# Mutations in a nanobody against a glutaredoxin domain-containing protein

The target is a glutaredoxin domain-containing protein from Saccharomycetales.

Target sequence: MSNQAQKLINENKYLMLSKSWCPDCHYAIAIFKKYKVADKIKLIELDKMAPQEALALEKEFTAISGRKWVPTIFFNGENFGTEGTLKQLESLDSTEQAFKKAGLL

Starting nanobody, numbered sequentially along the chain: EVQLVESGGGLVQPGGSLTLSCAASGFTFSMHTMAWYRQAPGKKRELVAGVFSVNGYGYMDSVKGRFTISRDNAKNSVYLQMNSLRAEDTAVYYCAAGEIMLTIYDYWGQGTLVTVSS

This is the structural model for those sequences.
Amino acid sequence: MSNQAQKLINENKYLMLSKSWCPDCHYAIAIFKKYKVADKIKLIELDKMAPQEALALEKEFTAISGRKWVPTIFFNGENFGTEGTLKQLESLDSTEQAFKKAGLL
Amino acid sequence: EVQLVESGGGLVQPGGSLTLSCAASGFTFSMHTMAWYRQAPGKKRELVAGVFSVNGYGYMDSVKGRFTISRDNAKNSVYLQMNSLRAEDTAVYYCAAGEIMLTIYDYWGQGTLVTVSS
Repeated sequence: MSNQAQKLINENKYLMLSKSWCPDCHYAIAIFKKYKVADKIKLIELDKMAPQEALALEKEFTAISGRKWVPTIFFNGENFGTEGTLKQLESLDSTEQAFKKAGLL
Repeated sequence: EVQLVESGGGLVQPGGSLTLSCAASGFTFSMHTMAWYRQAPGKKRELVAGVFSVNGYGYMDSVKGRFTISRDNAKNSVYLQMNSLRAEDTAVYYCAAGEIMLTIYDYWGQGTLVTVSS
């Protein structure tokens, strides 16, 4: 049995688990575009995979993050958070600082 | 049972300093976003400062350079050092906690009053 979620987290410095139709994921992508880092984010779009593959991968990510949620963002192998994390940083004009500390900027 | 207990509020003159403390219990402290909110009479509650992820610290504009948030995971505590206090900082200050994976804060303290007045 493989742990593909951990492999993806390890192989991609900046990764987001997402669904292409999800409004919260669209918000996160818009923030990445605002700071011109969207091309650095590896998107894993669960709704565009075979259903059995997506279910297995989603379970693996949930075990790592502690909650079934999209978007779930990993920077440098660590759980950065969700669109909620980005909203809080934006409300304080602190997103650029956080992205610089993560090496995105 | 989750508990957040604030302390350190009081009456202080303009230009003075206070340190607010929030002692947390009942959850895995290191896996939570911690924040300070404040609410002045007649105003909406506002986010003052937070530690939102490993590298995600933030402050509202009016307190940048004057306030510092810190956390001590060994003591399950978060602090707000408030320097150069102004009358407009007068408010009830609330400690809030939420899991990193949630978009809302589920746990709130009862608040501690800070009054900045000559």

All structures and binding changes here are computed predictions, not measurements.

## G56->P

Placing proline at position 56, in the binder's CDR2, gives a poorer predicted binder than the start. The glycine only grazes target L89 and A98, and the proline variant cannot be placed reliably. Its ring may restrict the loop's shape.

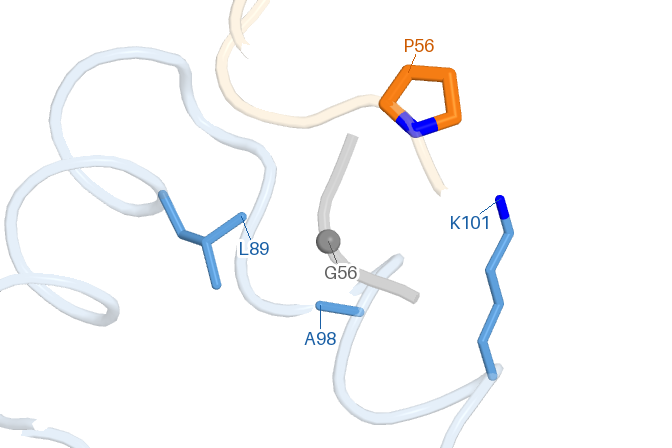
G56->P overlaid on the earlier pose, with the old side chain gray, the new one orange, and target L89, A98 and K101 blue. Each close-up shows one of several predicted models, with close polar atoms joined by dashes; the text counts only contacts that most of the models share.

## S53->M

With S53->M in CDR2, the modelled interface deteriorates. The serine rests against target F80, whereas methionine leaves the binding geometry uncertain, perhaps because the longer side chain lacks room.

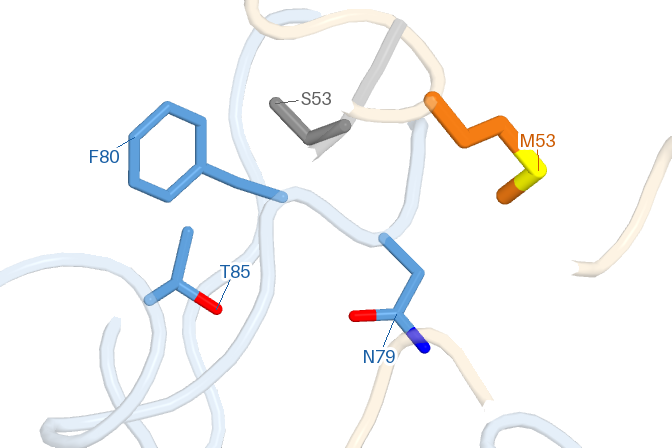
S53->M with target N79, F80 and T85.

## Y57->D

The CDR2 mutation Y57->D comes out behind in the prediction. The tyrosine lightly brushes target L89, S94, Q97 and K101, and aspartate yields no dependable complex. Such faint contacts do not explain the loss.

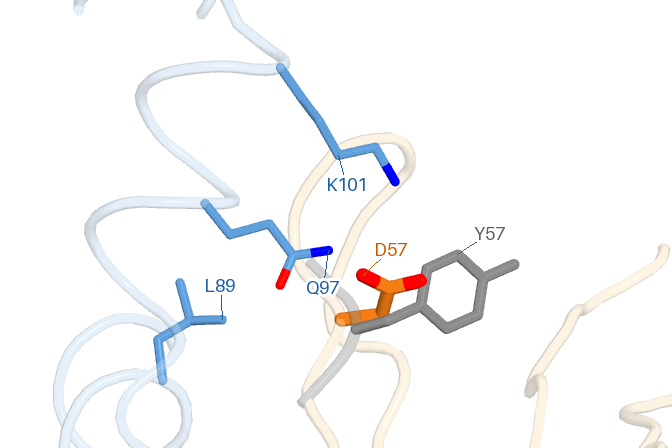
Y57->D with target L89, Q97 and K101.

## F52->M

Exchanging F52 of CDR2 for methionine makes a poorer predicted binder. The ring lies against Q88, L89 and L92 on a target helix, while the variant has no well-defined placement. A flexible chain probably covers this surface less well.

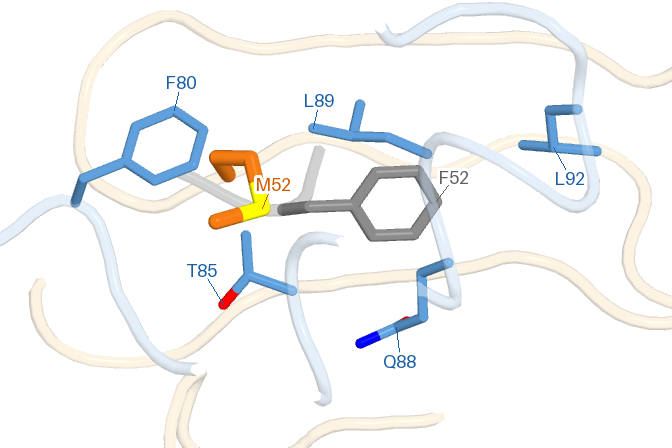
F52->M overlaid on the earlier pose, with target F80, T85, Q88, L89 and L92.

## L102->W

In CDR3, L102->W falls behind the start in the prediction. Leucine leans on target R67, but with tryptophan the docking becomes unreliable. The indole may be too bulky here.

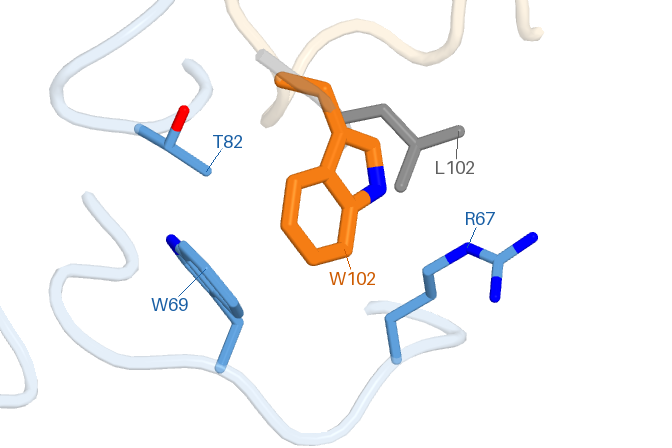
L102->W overlaid on the earlier pose, with target R67, W69 and T82.

## F52->Y

When binder F52 becomes tyrosine, the modelled interface deteriorates. The fit against target Q88, L89 and L92 gives way to an uncertain arrangement. Tyrosine adds only a hydroxyl, which may be hard to accommodate beside the leucines.

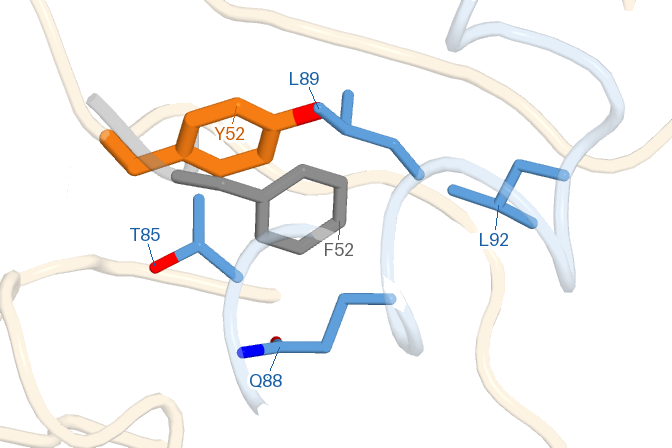
F52->Y overlaid on the earlier pose, with target T85, Q88, L89 and L92.

## F52->L

Leucine at binder position 52 comes out behind in the prediction. It is hydrophobic, yet no trustworthy complex replaces the one with phenylalanine on the helix. Together, the replacements suggest a preference for a flat, nonpolar ring.

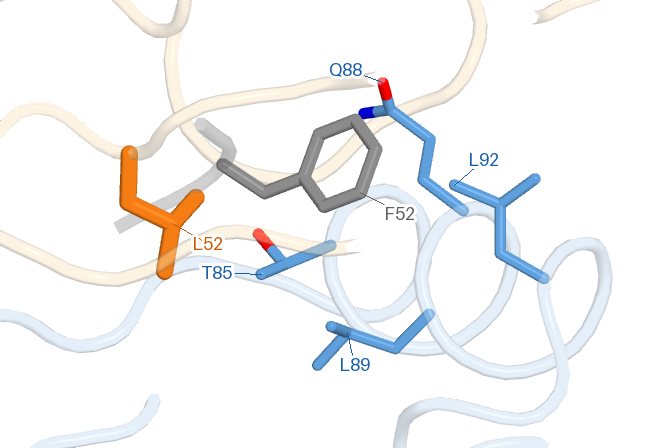
F52->L overlaid on the earlier pose, with target T85, Q88, L89 and L92.

## Y59->M

The CDR2 variant Y59->M is a poorer predicted binder, so the start remains the running best. Tyrosine only skims target L92 and S94, and methionine leaves the binder's position unresolved. The contacts offer no clear cause.

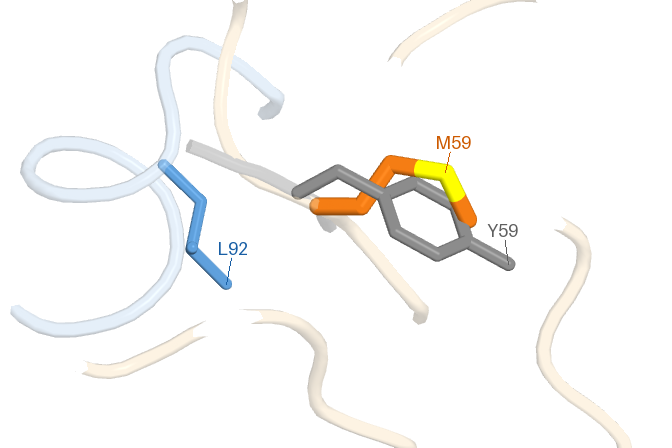
Y59->M with target L92.

## M101->G

With M101->G in CDR3, the modelled interface improves, and this variant becomes the running best. Methionine contacts target S65, R67, T72 and T82, whereas glycine hydrogen-bonds to T82 through its backbone. Target Q88 also gains a hydrogen bond from the binder's L102 backbone and a contact with its T103. Removing the side chain apparently lets the loop settle closer.

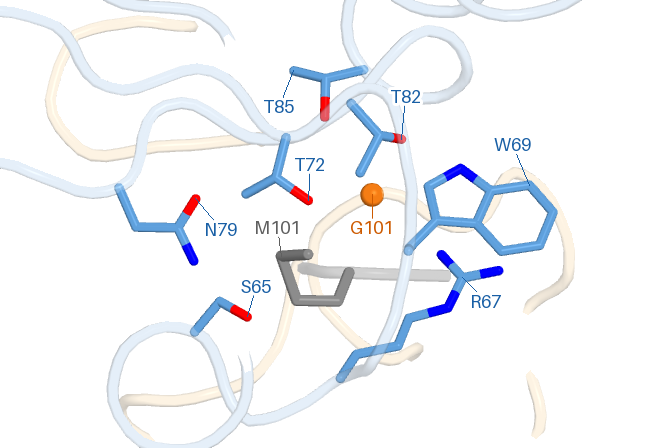
M101->G with target S65, R67, T72 and T82.

## Y105->Q

Made on this new background, Y105->Q in CDR3 comes out behind in the prediction. Tyrosine both lies against target Q88 and hydrogen-bonds to it, while glutamine scarcely reaches it. Binder T103 also loses contact with target G84, suggesting that the ring helps position the loop.

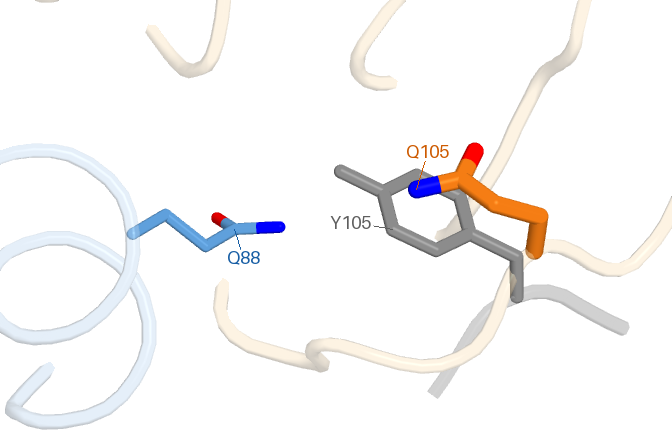
Y105->Q with target Q88.

## N55->D

N55->D in CDR2 leaves predicted binding about the same and is not kept. Asparagine contacts target K101, and aspartate adds F80 and A102. Neither the wider contact nor a negative charge near the lysine brings an evident benefit.

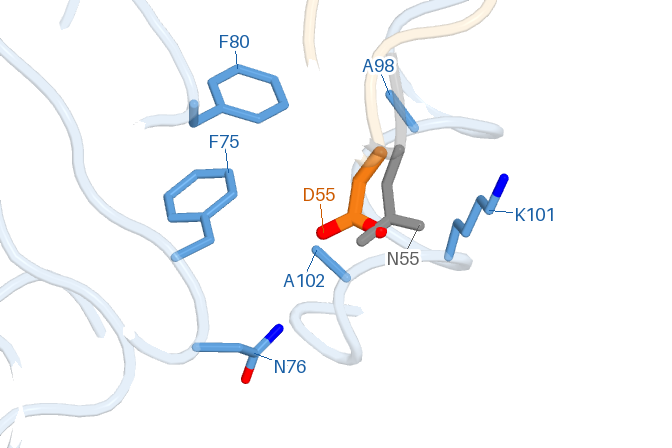
N55->D with target F80, K101 and A102.

## G101->W

Tryptophan at binder position 101 gives a poorer predicted binder than glycine. It meets target G66 and R67, and binder E99 gains a salt bridge to R67. However, the backbone hydrogen bonds to target T82 and Q88 disappear, as do the contacts of binder L102 with R67 and binder T103 with Q88. As with methionine, bulk seems to prevent a close backbone approach.

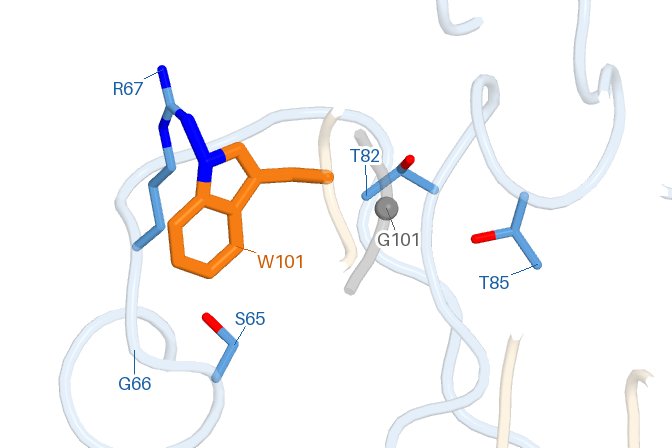
G101->W with target G66, R67 and T82.

## S53->V

When binder S53 becomes valine, the modelled interface deteriorates sharply. In the running best, serine touches target F80 and hydrogen-bonds to its backbone. Valine produces no credible placement, plausibly because it adds a branch and removes the hydroxyl.

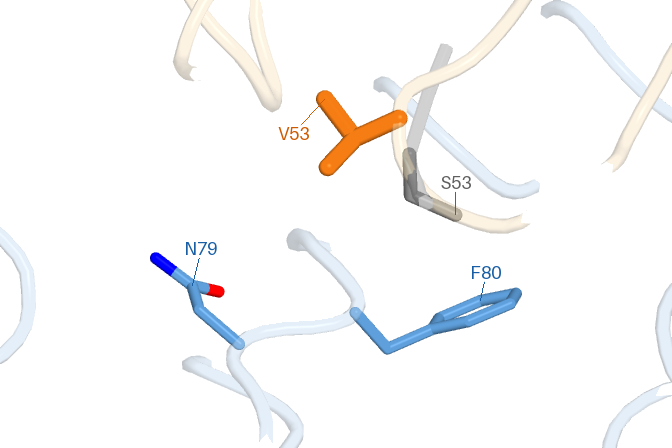
S53->V with target N79 and F80.

## G56->V

G56->V in CDR2 comes out far ahead in the prediction and joins M101->G in the running best. Where glycine hardly meets the target, valine nestles against its F80 and L89. Binder S53 gains a hydrogen bond to the target's N79 backbone, and binder N55 trades contact with target K101 for a hydrogen bond to E78. Valine probably fills a hydrophobic gap without proline's backbone constraints.

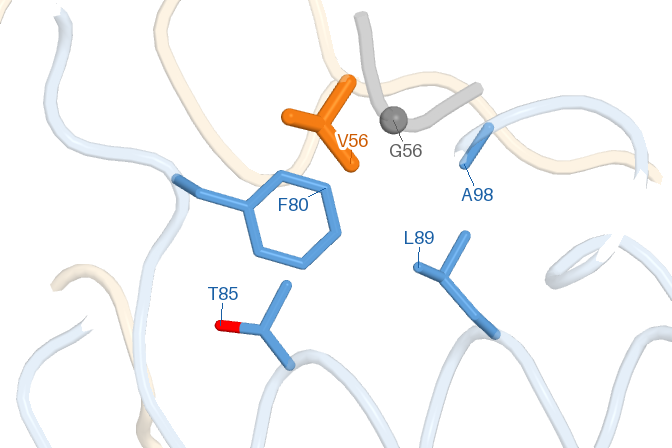
G56->V with target F80, T85, L89 and A98.

## V54->K

The CDR2 variant V54->K finishes roughly level in the prediction, leaving the running best unchanged. Lysine keeps valine's contact with target E78 and adds a salt bridge. Meanwhile, binder N55 loses its hydrogen bond to E78 and returns to target K101, so the changes may cancel.

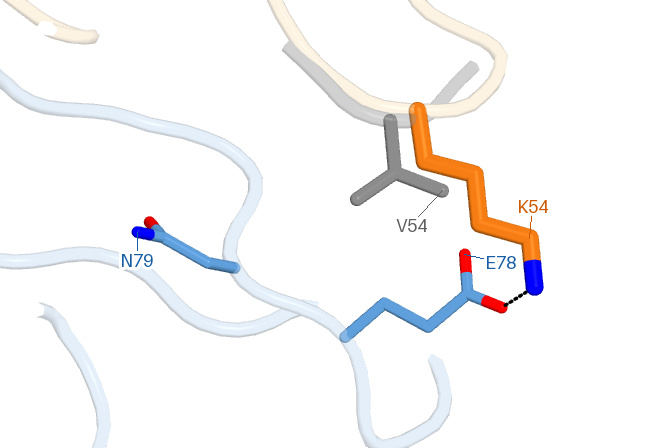
V54->K with target E78 and N79.

## T33->Q

Introducing T33->Q in CDR1 gives a better predicted binder, and the mutation is carried forward. Threonine has no consistent target contact, but the longer glutamine hydrogen-bonds to target Q88. Binder T103 also gains contact with target K87. The amide's extra reach likely accounts for the benefit.

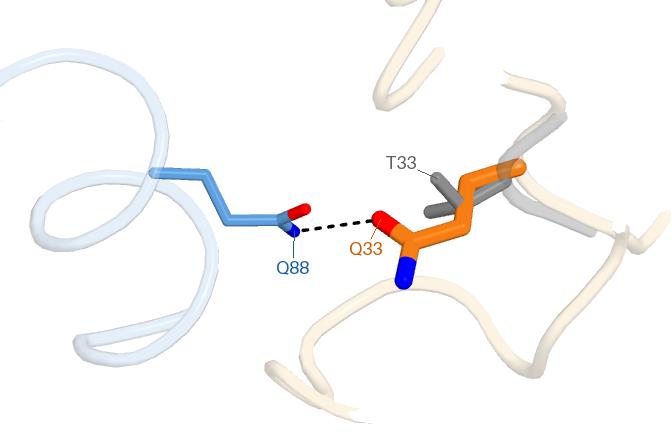
T33->Q with target Q88.

## Y59->N

Asparagine at binder position 59 falls far behind the running best in the prediction. The backbone hydrogen bond from this position to target S94 survives. Elsewhere, binder S53 and V54 lose their packing against target F80 and E78, respectively, and framework K64 loses its hydrogen bond to the target's L92 backbone. Since methionine also fares worse, the tyrosine ring may support the surrounding binding surface.

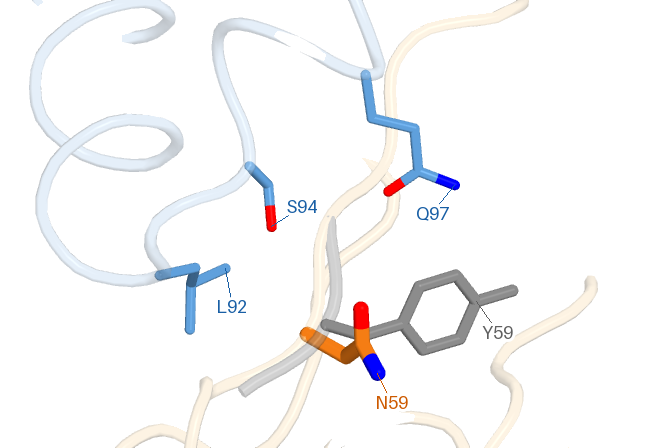
Y59->N with target L92, S94 and Q97.

## S53->H

S53->H in CDR2 makes a much poorer predicted binder. Histidine touches target N79 and F80 but lacks serine's hydrogen bond to the N79 backbone, and binder V54 loses contact with target E78. As with methionine and valine, a larger side chain appears to fit badly.

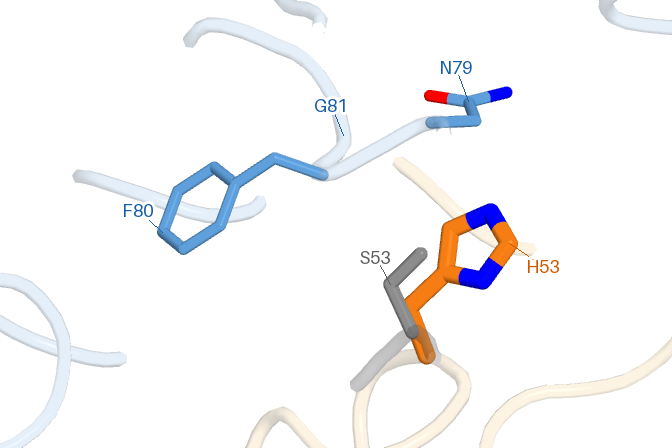
S53->H with target N79, F80 and G81.

## T33->Q/G56->V/M101->G

The best design overall carries T33->Q/G56->V/M101->G. It is a far better predicted binder than the start, and its interface is modelled with confidence.

Final sequence: EVQLVESGGGLVQPGGSLTLSCAASGFTFSMHQMAWYRQAPGKKRELVAGVFSVNVYGYMDSVKGRFTISRDNAKNSVYLQMNSLRAEDTAVYYCAAGEIGLTIYDYWGQGTLVTVSS

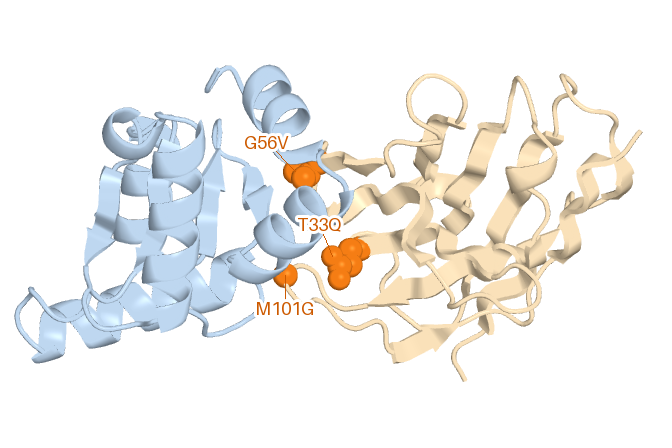
The final complex, with the target pale blue, the binder pale orange and the side chains that differ from the start as orange spheres.

## What the predictions favor against this target

The predictions favor hydrophobic cover for target F80, L89 and L92, supplied by phenylalanine at binder position 52 and valine at 56, with framework L47 alongside. Next to these, position 53 is best left as a small serine that can hydrogen-bond to the backbone of a target strand.

Target Q88 is the polar focus, forming hydrogen bonds with the binder's Q33, Y105 and L102 backbone. Glycine at 101 appears to let CDR3 approach target T82 and Q88, while leucine at 102 rests on target R67. Tyrosines are also favored at binder positions 57 and 59, although their initial contacts look marginal.

The changes to avoid are added bulk at 53, 101 or 102, proline at 56, a hydroxyl on the ring at 52, and loss of the aromatic rings at 52, 57, 59 or 105. Complementary charges at 54 or 55 are tolerated but bring no predicted gain.